Designing a minibinder for a peptidase M10 metallopeptidase

A tryptophan in a loop near the N-terminus is the most distinctive residue of this site on the peptidase M10 metallopeptidase domain-containing protein from Streptosporangiaceae. Its large indole ring offers a broad surface for packing. All structures and binding effects described here were computational predictions, not measurements.

Target sequence: MLVGAVGVAPAFAHWNGTGQDIARIHLRPYSYNSTWQTPLNRALSNWNATASPAYFYKSSNSGSTLTVKSYSNTWYGNYQRCGGMCMYIRLNSRTINRDASNWSNYVTSIFVHELGHALNLAHNSGTSIMNSNRNRNSMTKPQSHDVADVNAYY

Starting binder, 86 residues: MSLKERKEELIKKQKEFIKKYEGKVKEKDAYTEELKEEFQEVMAEYAEILAEDPNIPEKVKELKKKVLEVLSLIARNNPDANEYSQ

Computed backbone of the complex, before any changes:
Amino acid sequence: MLVGAVGVAPAFAHWNGTGQDIARIHLRPYSYNSTWQTPLNRALSNWNATASPAYFYKSSNSGSTLTVKSYSNTWYGNYQRCGGMCMYIRLNSRTINRDASNWSNYVTSIFVHELGHALNLAHNSGTSIMNSNRNRNSMTKPQSHDVADVNAYY
Amino acid sequence: MSLKERKEELIKKQKEFIKKYEGKVKEKDAYTEELKEEFQEVMAEYAEILAEDPNIPEKVKELKKKVLEVLSLIARNNPDANEYSQ
């Protein structure tokens, strides 16, 4: 099991090509209450603070949306591309509230991850915001590997 | 291998990728594990060279744009590739 199950991912997946066309990305907050605003704004700031072309900003005219809702699905967050300058990002309040021990960090970690998909990043292993096994209660920022991948892509 | 030789080899890999895949951008089933693995290999070498020398030759940058375009067109023509759950 250890040899066959762990470390068997034969290709390092850095990029998936289904993100946005450029790294300056707008989105519209859609239907979430004010208690979520702080950790969600922090996620935008965390990407914008990196030494990369990444820049996320809110725009009331954006066709791209950020939604927080109770979904029956098992995921914490979801990224869906609707065009080169269009995306839908969804956060699942039910699973987040169930599993978070540090709620603010959990919310930020999940949103930073979904914004990474918007920047064409694939799921990854190791010290990375794109690692599905990361500690969402503590890892809230893009890591150096994530920044390097964005810089290589764009 | 020297940095110069690595840049020359990267150009070859970029050209090979483009040649192999540019004709598949309209095929709905072209977003395969083989494509993704080969894309990662070409781009990872680009990223390693960029980390060592930020003065990337213009030919390498030009070919990188084409490699990215080919991947993006293939991926975006595959409906299953446009949604991720975490």
């Amino acid at each position: 099991m250890l040899v066959g199950a762990v470390g068997v991912a034969p290709a390092f997946a850095h990029w998936n090509g289904t993100g946005q066309d450029i790294a300056r990305i707008h989105l519209r907050p859609y239907s979430y209450n004010s208690t979520w605003q702080t950790p969600l704004n922090r996620a935008l700031s965390n990407w914008n603070a990196t030494a990369s072309p990444a820049y996320f900003y809110k725009s009331s005219n954006s066709g791209s949306t950020l939604t927080v809702k109770s979904y029956s699905n098992t995921w914490y967050g979801n990224y869906q591309r609707c065009g080169g300058m269009c995306m839908y990002i969804r956060l699942n309040s039910r699973t987040i509230n169930r599993d978070a021990s540090n709620w603010s960090n959990y919310v930020t970690s999940i949103f930073v991850h979904e914004l990474g998909h918007a920047l064409n990043l694939a799921h990854n292993s190791g010290t990375s915001i794109m690692n599905s096994n990361r500690n969402r209660n503590s890892m809230t920022k893009p890591q150096s590997h994530d920044v390097a991948d964005v810089n290589a892509y764009y | 291998m020297s940095l110069k030789e690595r840049k020359e080899e990267l150009i070859k890999k970029q050209k090979e990728f483009i040649k192999k895949y540019e004709g598949k951008v309209k095929e709905k089933d072209a977003y395969t594990e083989e494509l993704k693995e080969e894309f990662q290999e070409v781009m990872a070498e680009y990223a390693e060279i960029l980390a060592e020398d930020p003065n990337i030759p213009e030919k390498v940058k030009e070919l990188k744009k084409k490699v990215l375009e080919v991947l993006s067109l293939i991926a975006r023509n595959n409906p299953d590739a446009n949604e991720y759950s975490q």

Each variant was made from the best design so far, called the working design, and compared with it. Target residues are labelled as such, and all others belong to the binder.

The first variant combined Q40I, A81L and Q86M, and it ranked worse than the start. In helix 2, Q40 had hydrogen-bonded to the backbone of target H14 and W15, which an isoleucine side chain cannot do. The binder shifted, with L81 resting on target T18 and R81, and M86 on target T74 and W75. The new packing may not have repaid the lost bonds, though no change was isolated.

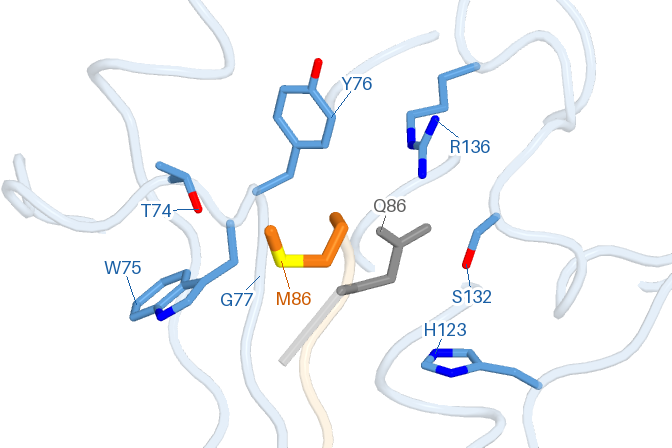
Q86M near target T74, W75 and Y76, with the old side chain gray, the new one orange and target residues blue. Dashes in these pictures mark polar contacts in a single prediction; the description keeps to bonds found in a majority of the models.

Q40N alone was predicted to be beneficial and became the working design. Asparagine kept the hydrogen bonds to the backbone of target H14 and W15 and still lay against target A13, but no longer against the tryptophan. Being one methylene shorter, it may have made those bonds with less flexibility to lose.

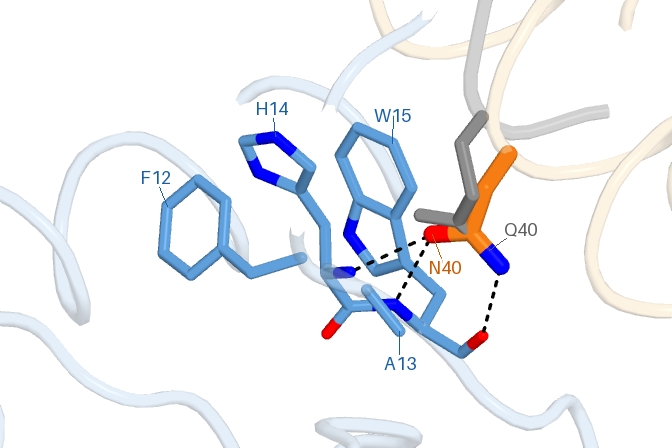
Q40N beside target F12, A13, H14 and W15.

With K64F and Y84A, predicted binding was much weaker. K64, in helix 3, had donated hydrogen bonds to the backbone of target A152 and Y153, whereas phenylalanine could only lean on them. In the C-terminal strand, A84 traded the tyrosine's packing on target W75 and N78 for backbone bonds to target N78 and Y79. Losing the lysine's bonds was a plausible cause.

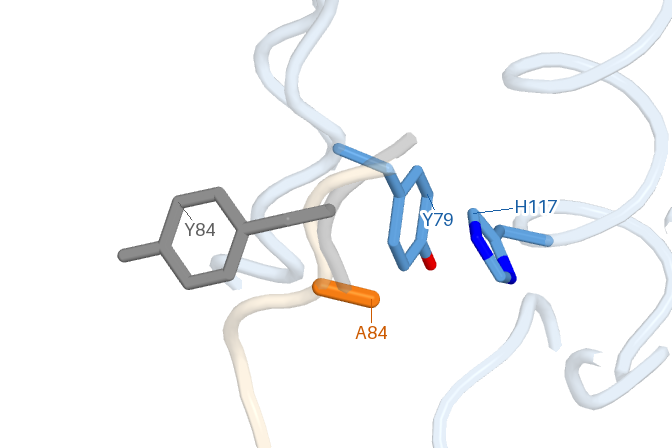
Y84A near target Y79 and H117, with the old binder laid onto the new pose.

Y31Q ranked far worse. From its loop, Y31 had hydrogen-bonded to the backbone of target N16 and rested on target T18. Glutamine only grazed target N16, and E83 also lost its bonds to that target loop. The tyrosine's reach and rigidity probably mattered, since polarity alone did not replace it.

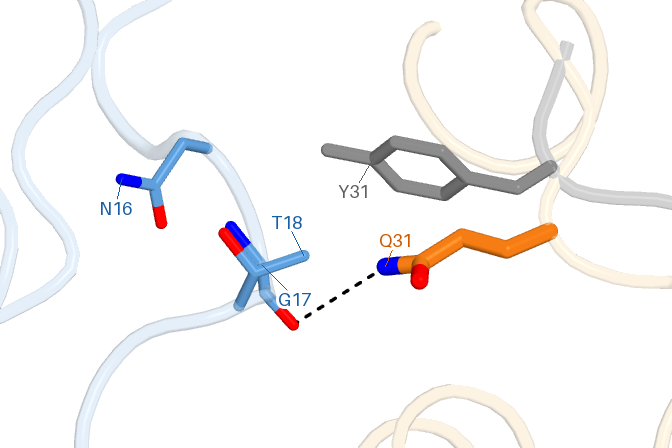
Y31Q beside target N16, G17 and T18.

N82Y was predicted to be neutral and was not kept. This loop residue moved its packing from target Q80 to target N78, apparently an even exchange.

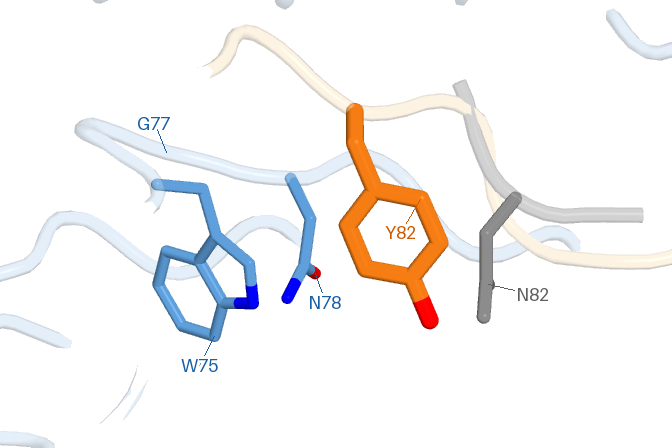
N82Y near target W75, G77 and N78, with the old binder laid onto the new pose.

Together, R6L, A47F and K64E were predicted to be strongly deleterious. The complex could not be modelled reliably, so the new contacts were unknown. R6 had made no lasting contact, and A47 had only brushed target W15 and A152. Phenylalanine might have crowded that spot, and glutamate could not have supplied the lysine's hydrogen bonds to backbone carbonyls, but either explanation was conjecture.

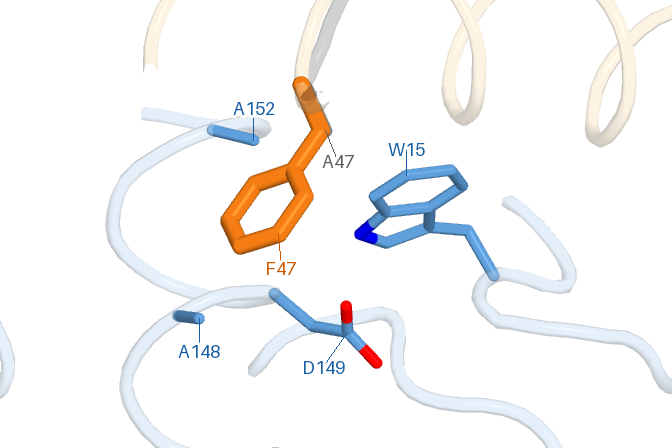
A47F near target W15, A148, D149 and A152, with the variant laid onto the earlier design's pose.

The variant carrying Y46F, K64N and E83T ranked worse. F46 sat against target A152 as the tyrosine had. The shorter N64 hardly reached that residue and lost the lysine's bonds. In the strand, T83 gave up hydrogen bonds to target N16 and T18 and backbone pairing with target Y79. This variant alone could not separate those losses.

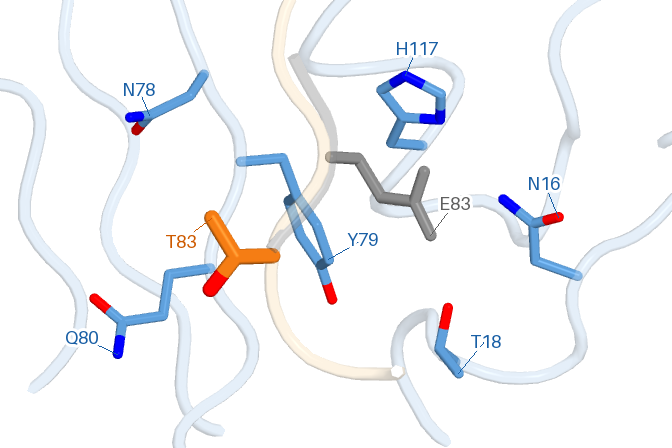
E83T among target N16, T18, N78, Y79, Q80 and H117.

A44E with K64V made predicted binding much weaker. Position 44 stayed at the fringe of target H14 and W15, while V64 had no stable contact at all, and the binder shifted. This again suggested a need for the lysine's long reach and amino group, although the added negative charge could have contributed.

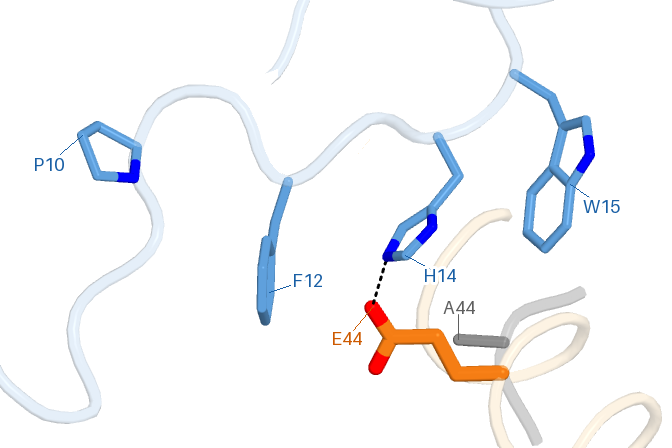
A44E near target P10, F12, H14 and W15.

Pairing F39Y with L68E gave a design that ranked far worse. F39, in helix 2, had bridged target W15 and Y153, but tyrosine kept only the tryptophan contact. In helix 3, E68 still touched target Y153, now bringing a carboxylate where leucine had been. Both changes added polar groups to an aromatic patch, where shedding water was likely costly.

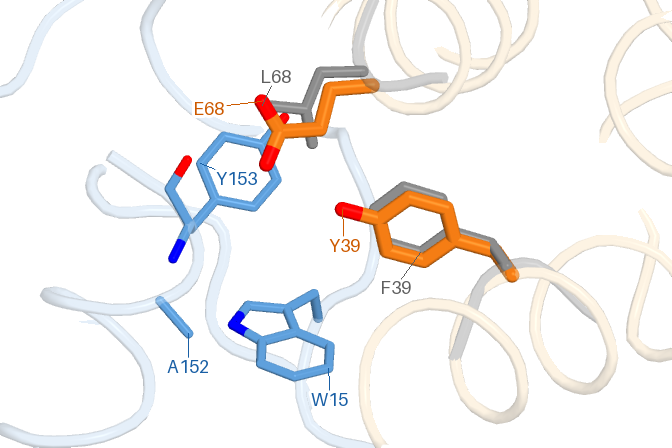
F39Y and L68E beside target W15, A152 and Y153.

M43W plus A44L was predicted to be strongly deleterious. Locally, packing grew: W43 reached target Y153 as well as the methionine's partner, target W15, and L44 also settled on that tryptophan. However, the binder moved, Y46 and L68 lost their packing, and K64 lost its bond to target A152. The extra bulk seemed to pry neighbouring contacts apart.

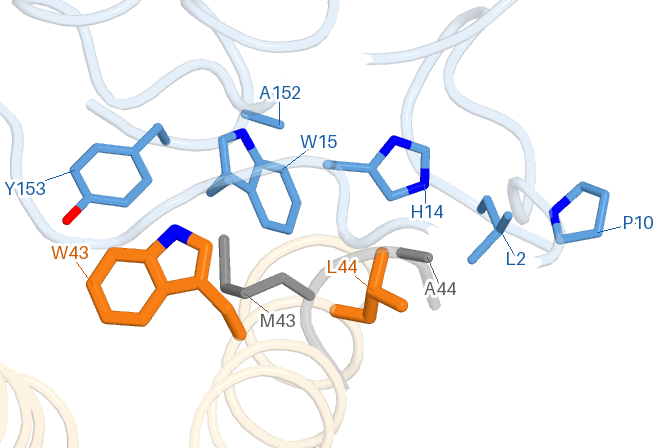
M43W and A44L near target H14, W15, A152 and Y153.

For F39M with N40L, predicted binding was much weaker. Methionine held on to target W15 but not target Y153. Leucine lay against target F12 and H14 without the asparagine's hydrogen bonds, and the binder shifted. Losing either the aromatic bridge or the polar anchor could have been responsible.

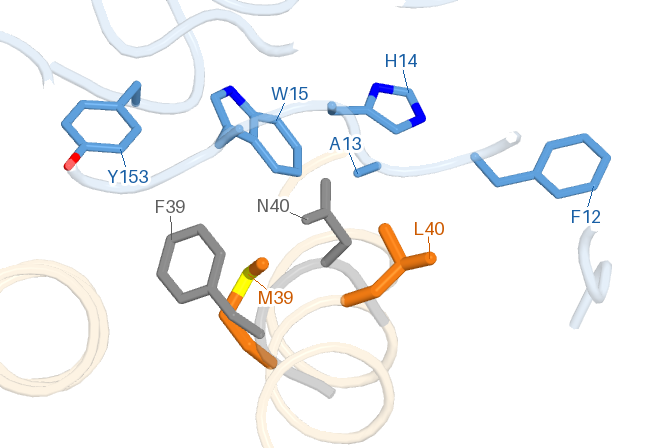
N40L and F39M among target F12, A13, H14, W15 and Y153.

N40I and M43F together ranked far worse. Isoleucine lost the bonds to the target backbone and scarcely met target H14. F43 spread across target W15, A152 and Y153, while F39 lost its contact with the last of these. As before, a ring at 43 may have displaced useful packing.

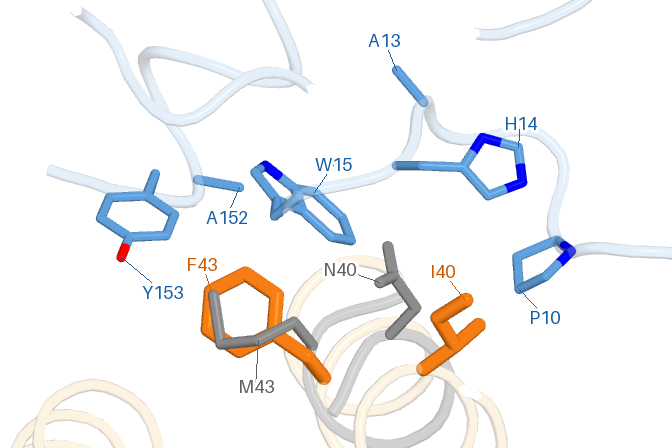
N40I and M43F near target A13, H14, W15, A152 and Y153.

E48D with E83G left predicted binding about the same, and neither was kept. Position 48 stayed out of steady contact. Glycine gave up the glutamate's bonds to target N16, T18 and Y79 and its packing on target H117. The contacts did not explain this tolerance, but it suggested that E83 was not the main problem in earlier variants.

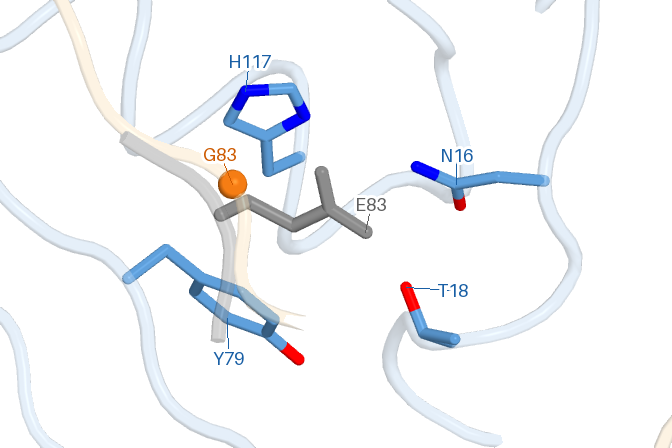
E83G beside target N16, T18, Y79 and H117.

Combining E45L and Y84Q gave stronger predicted binding, and both entered the working design. Position 45 made no stable target contact before or after. Q84 gave up the tyrosine's packing on target W75 and N78 and its bond to target H123, instead using its backbone to bond with target N78 and Y79 while resting on target H117. The binder shifted, and N82 paired its backbone with target R81. Better strand pairing was a plausible reason. A84 had made similar contacts, which cast further suspicion on K64F in that earlier variant.

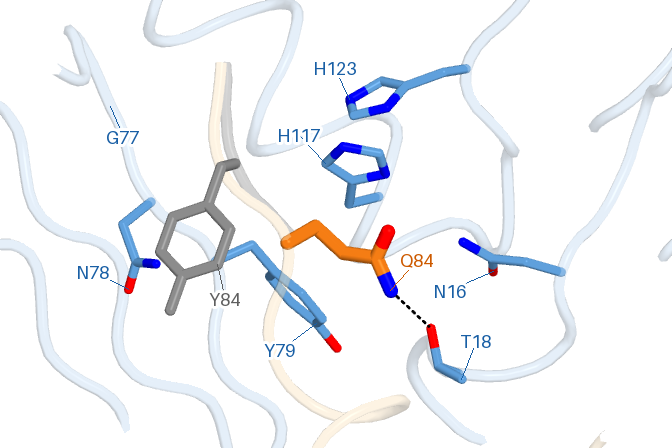
Y84Q among target N78, Y79, H117 and H123.

P57K, L68I and L71M, all in helix 3, ranked better and were carried forward. K57 lightly touched target Y154, where proline had made no steady contact. I68 preserved the packing on target Y153, and M71 sat more loosely by target G17 than leucine had. Elsewhere, M43 gained contact with target Y153. These small differences did not reveal which change helped.

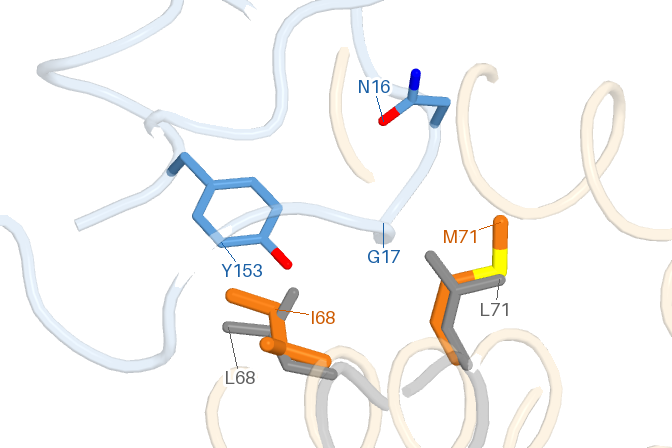
L71M and L68I near target N16, G17 and Y153.

L50R ranked about the same and was not kept. In helix 2, leucine had only skimmed target N151 and A152, while arginine hydrogen-bonded to the backbone of target N151. The cost of ordering a long, flexible side chain may have cancelled the gain.

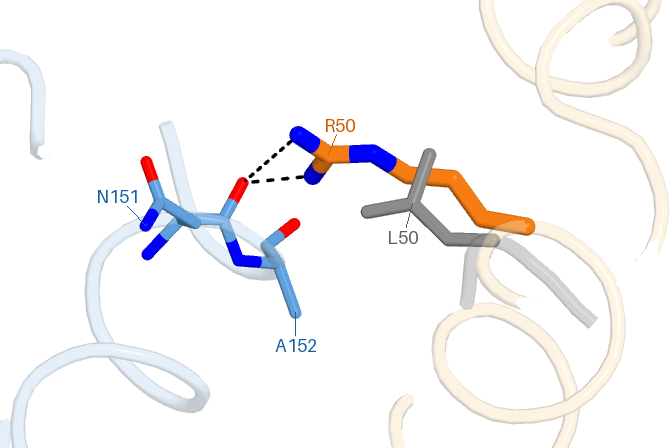
L50R beside target N151 and A152.

The best design overall carried Q40N, E45L, P57K, L68I, L71M and Y84Q. It ranked far better than the start, and its interface was predicted with confidence.

Final sequence: MSLKERKEELIKKQKEFIKKYEGKVKEKDAYTEELKEEFNEVMALYAEILAEDPNIKEKVKELKKKVIEVMSLIARNNPDANEQSQ

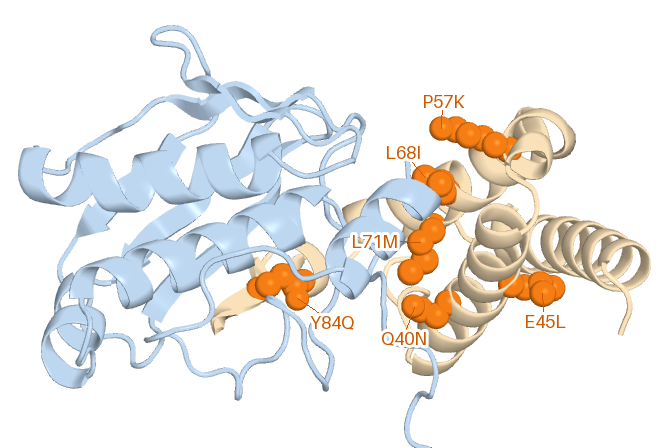
The final complex, with the target pale blue, the binder pale orange and side chains that differ from the start as orange spheres.

Against this target, the predictions favored a snug nonpolar patch over target W15 and Y153: phenylalanine at 39, methionine at 43, and isoleucine or leucine at 68. Around it they favored side chains that hydrogen-bond to the target backbone, namely tyrosine at 31, asparagine at 40 and lysine at 64. Single changes supported the choices at 31 and 40, while the rest were inferred from combinations. They also favored a C-terminal segment paired along target Y76 to R81, with glutamine at 84 and with Q86 reaching target E114, R134 and R136. The changes to avoid appeared to be added polarity at 39 or 68, bulky rings at 43, nonpolar residues at 40, and the loss of Y31 or K64.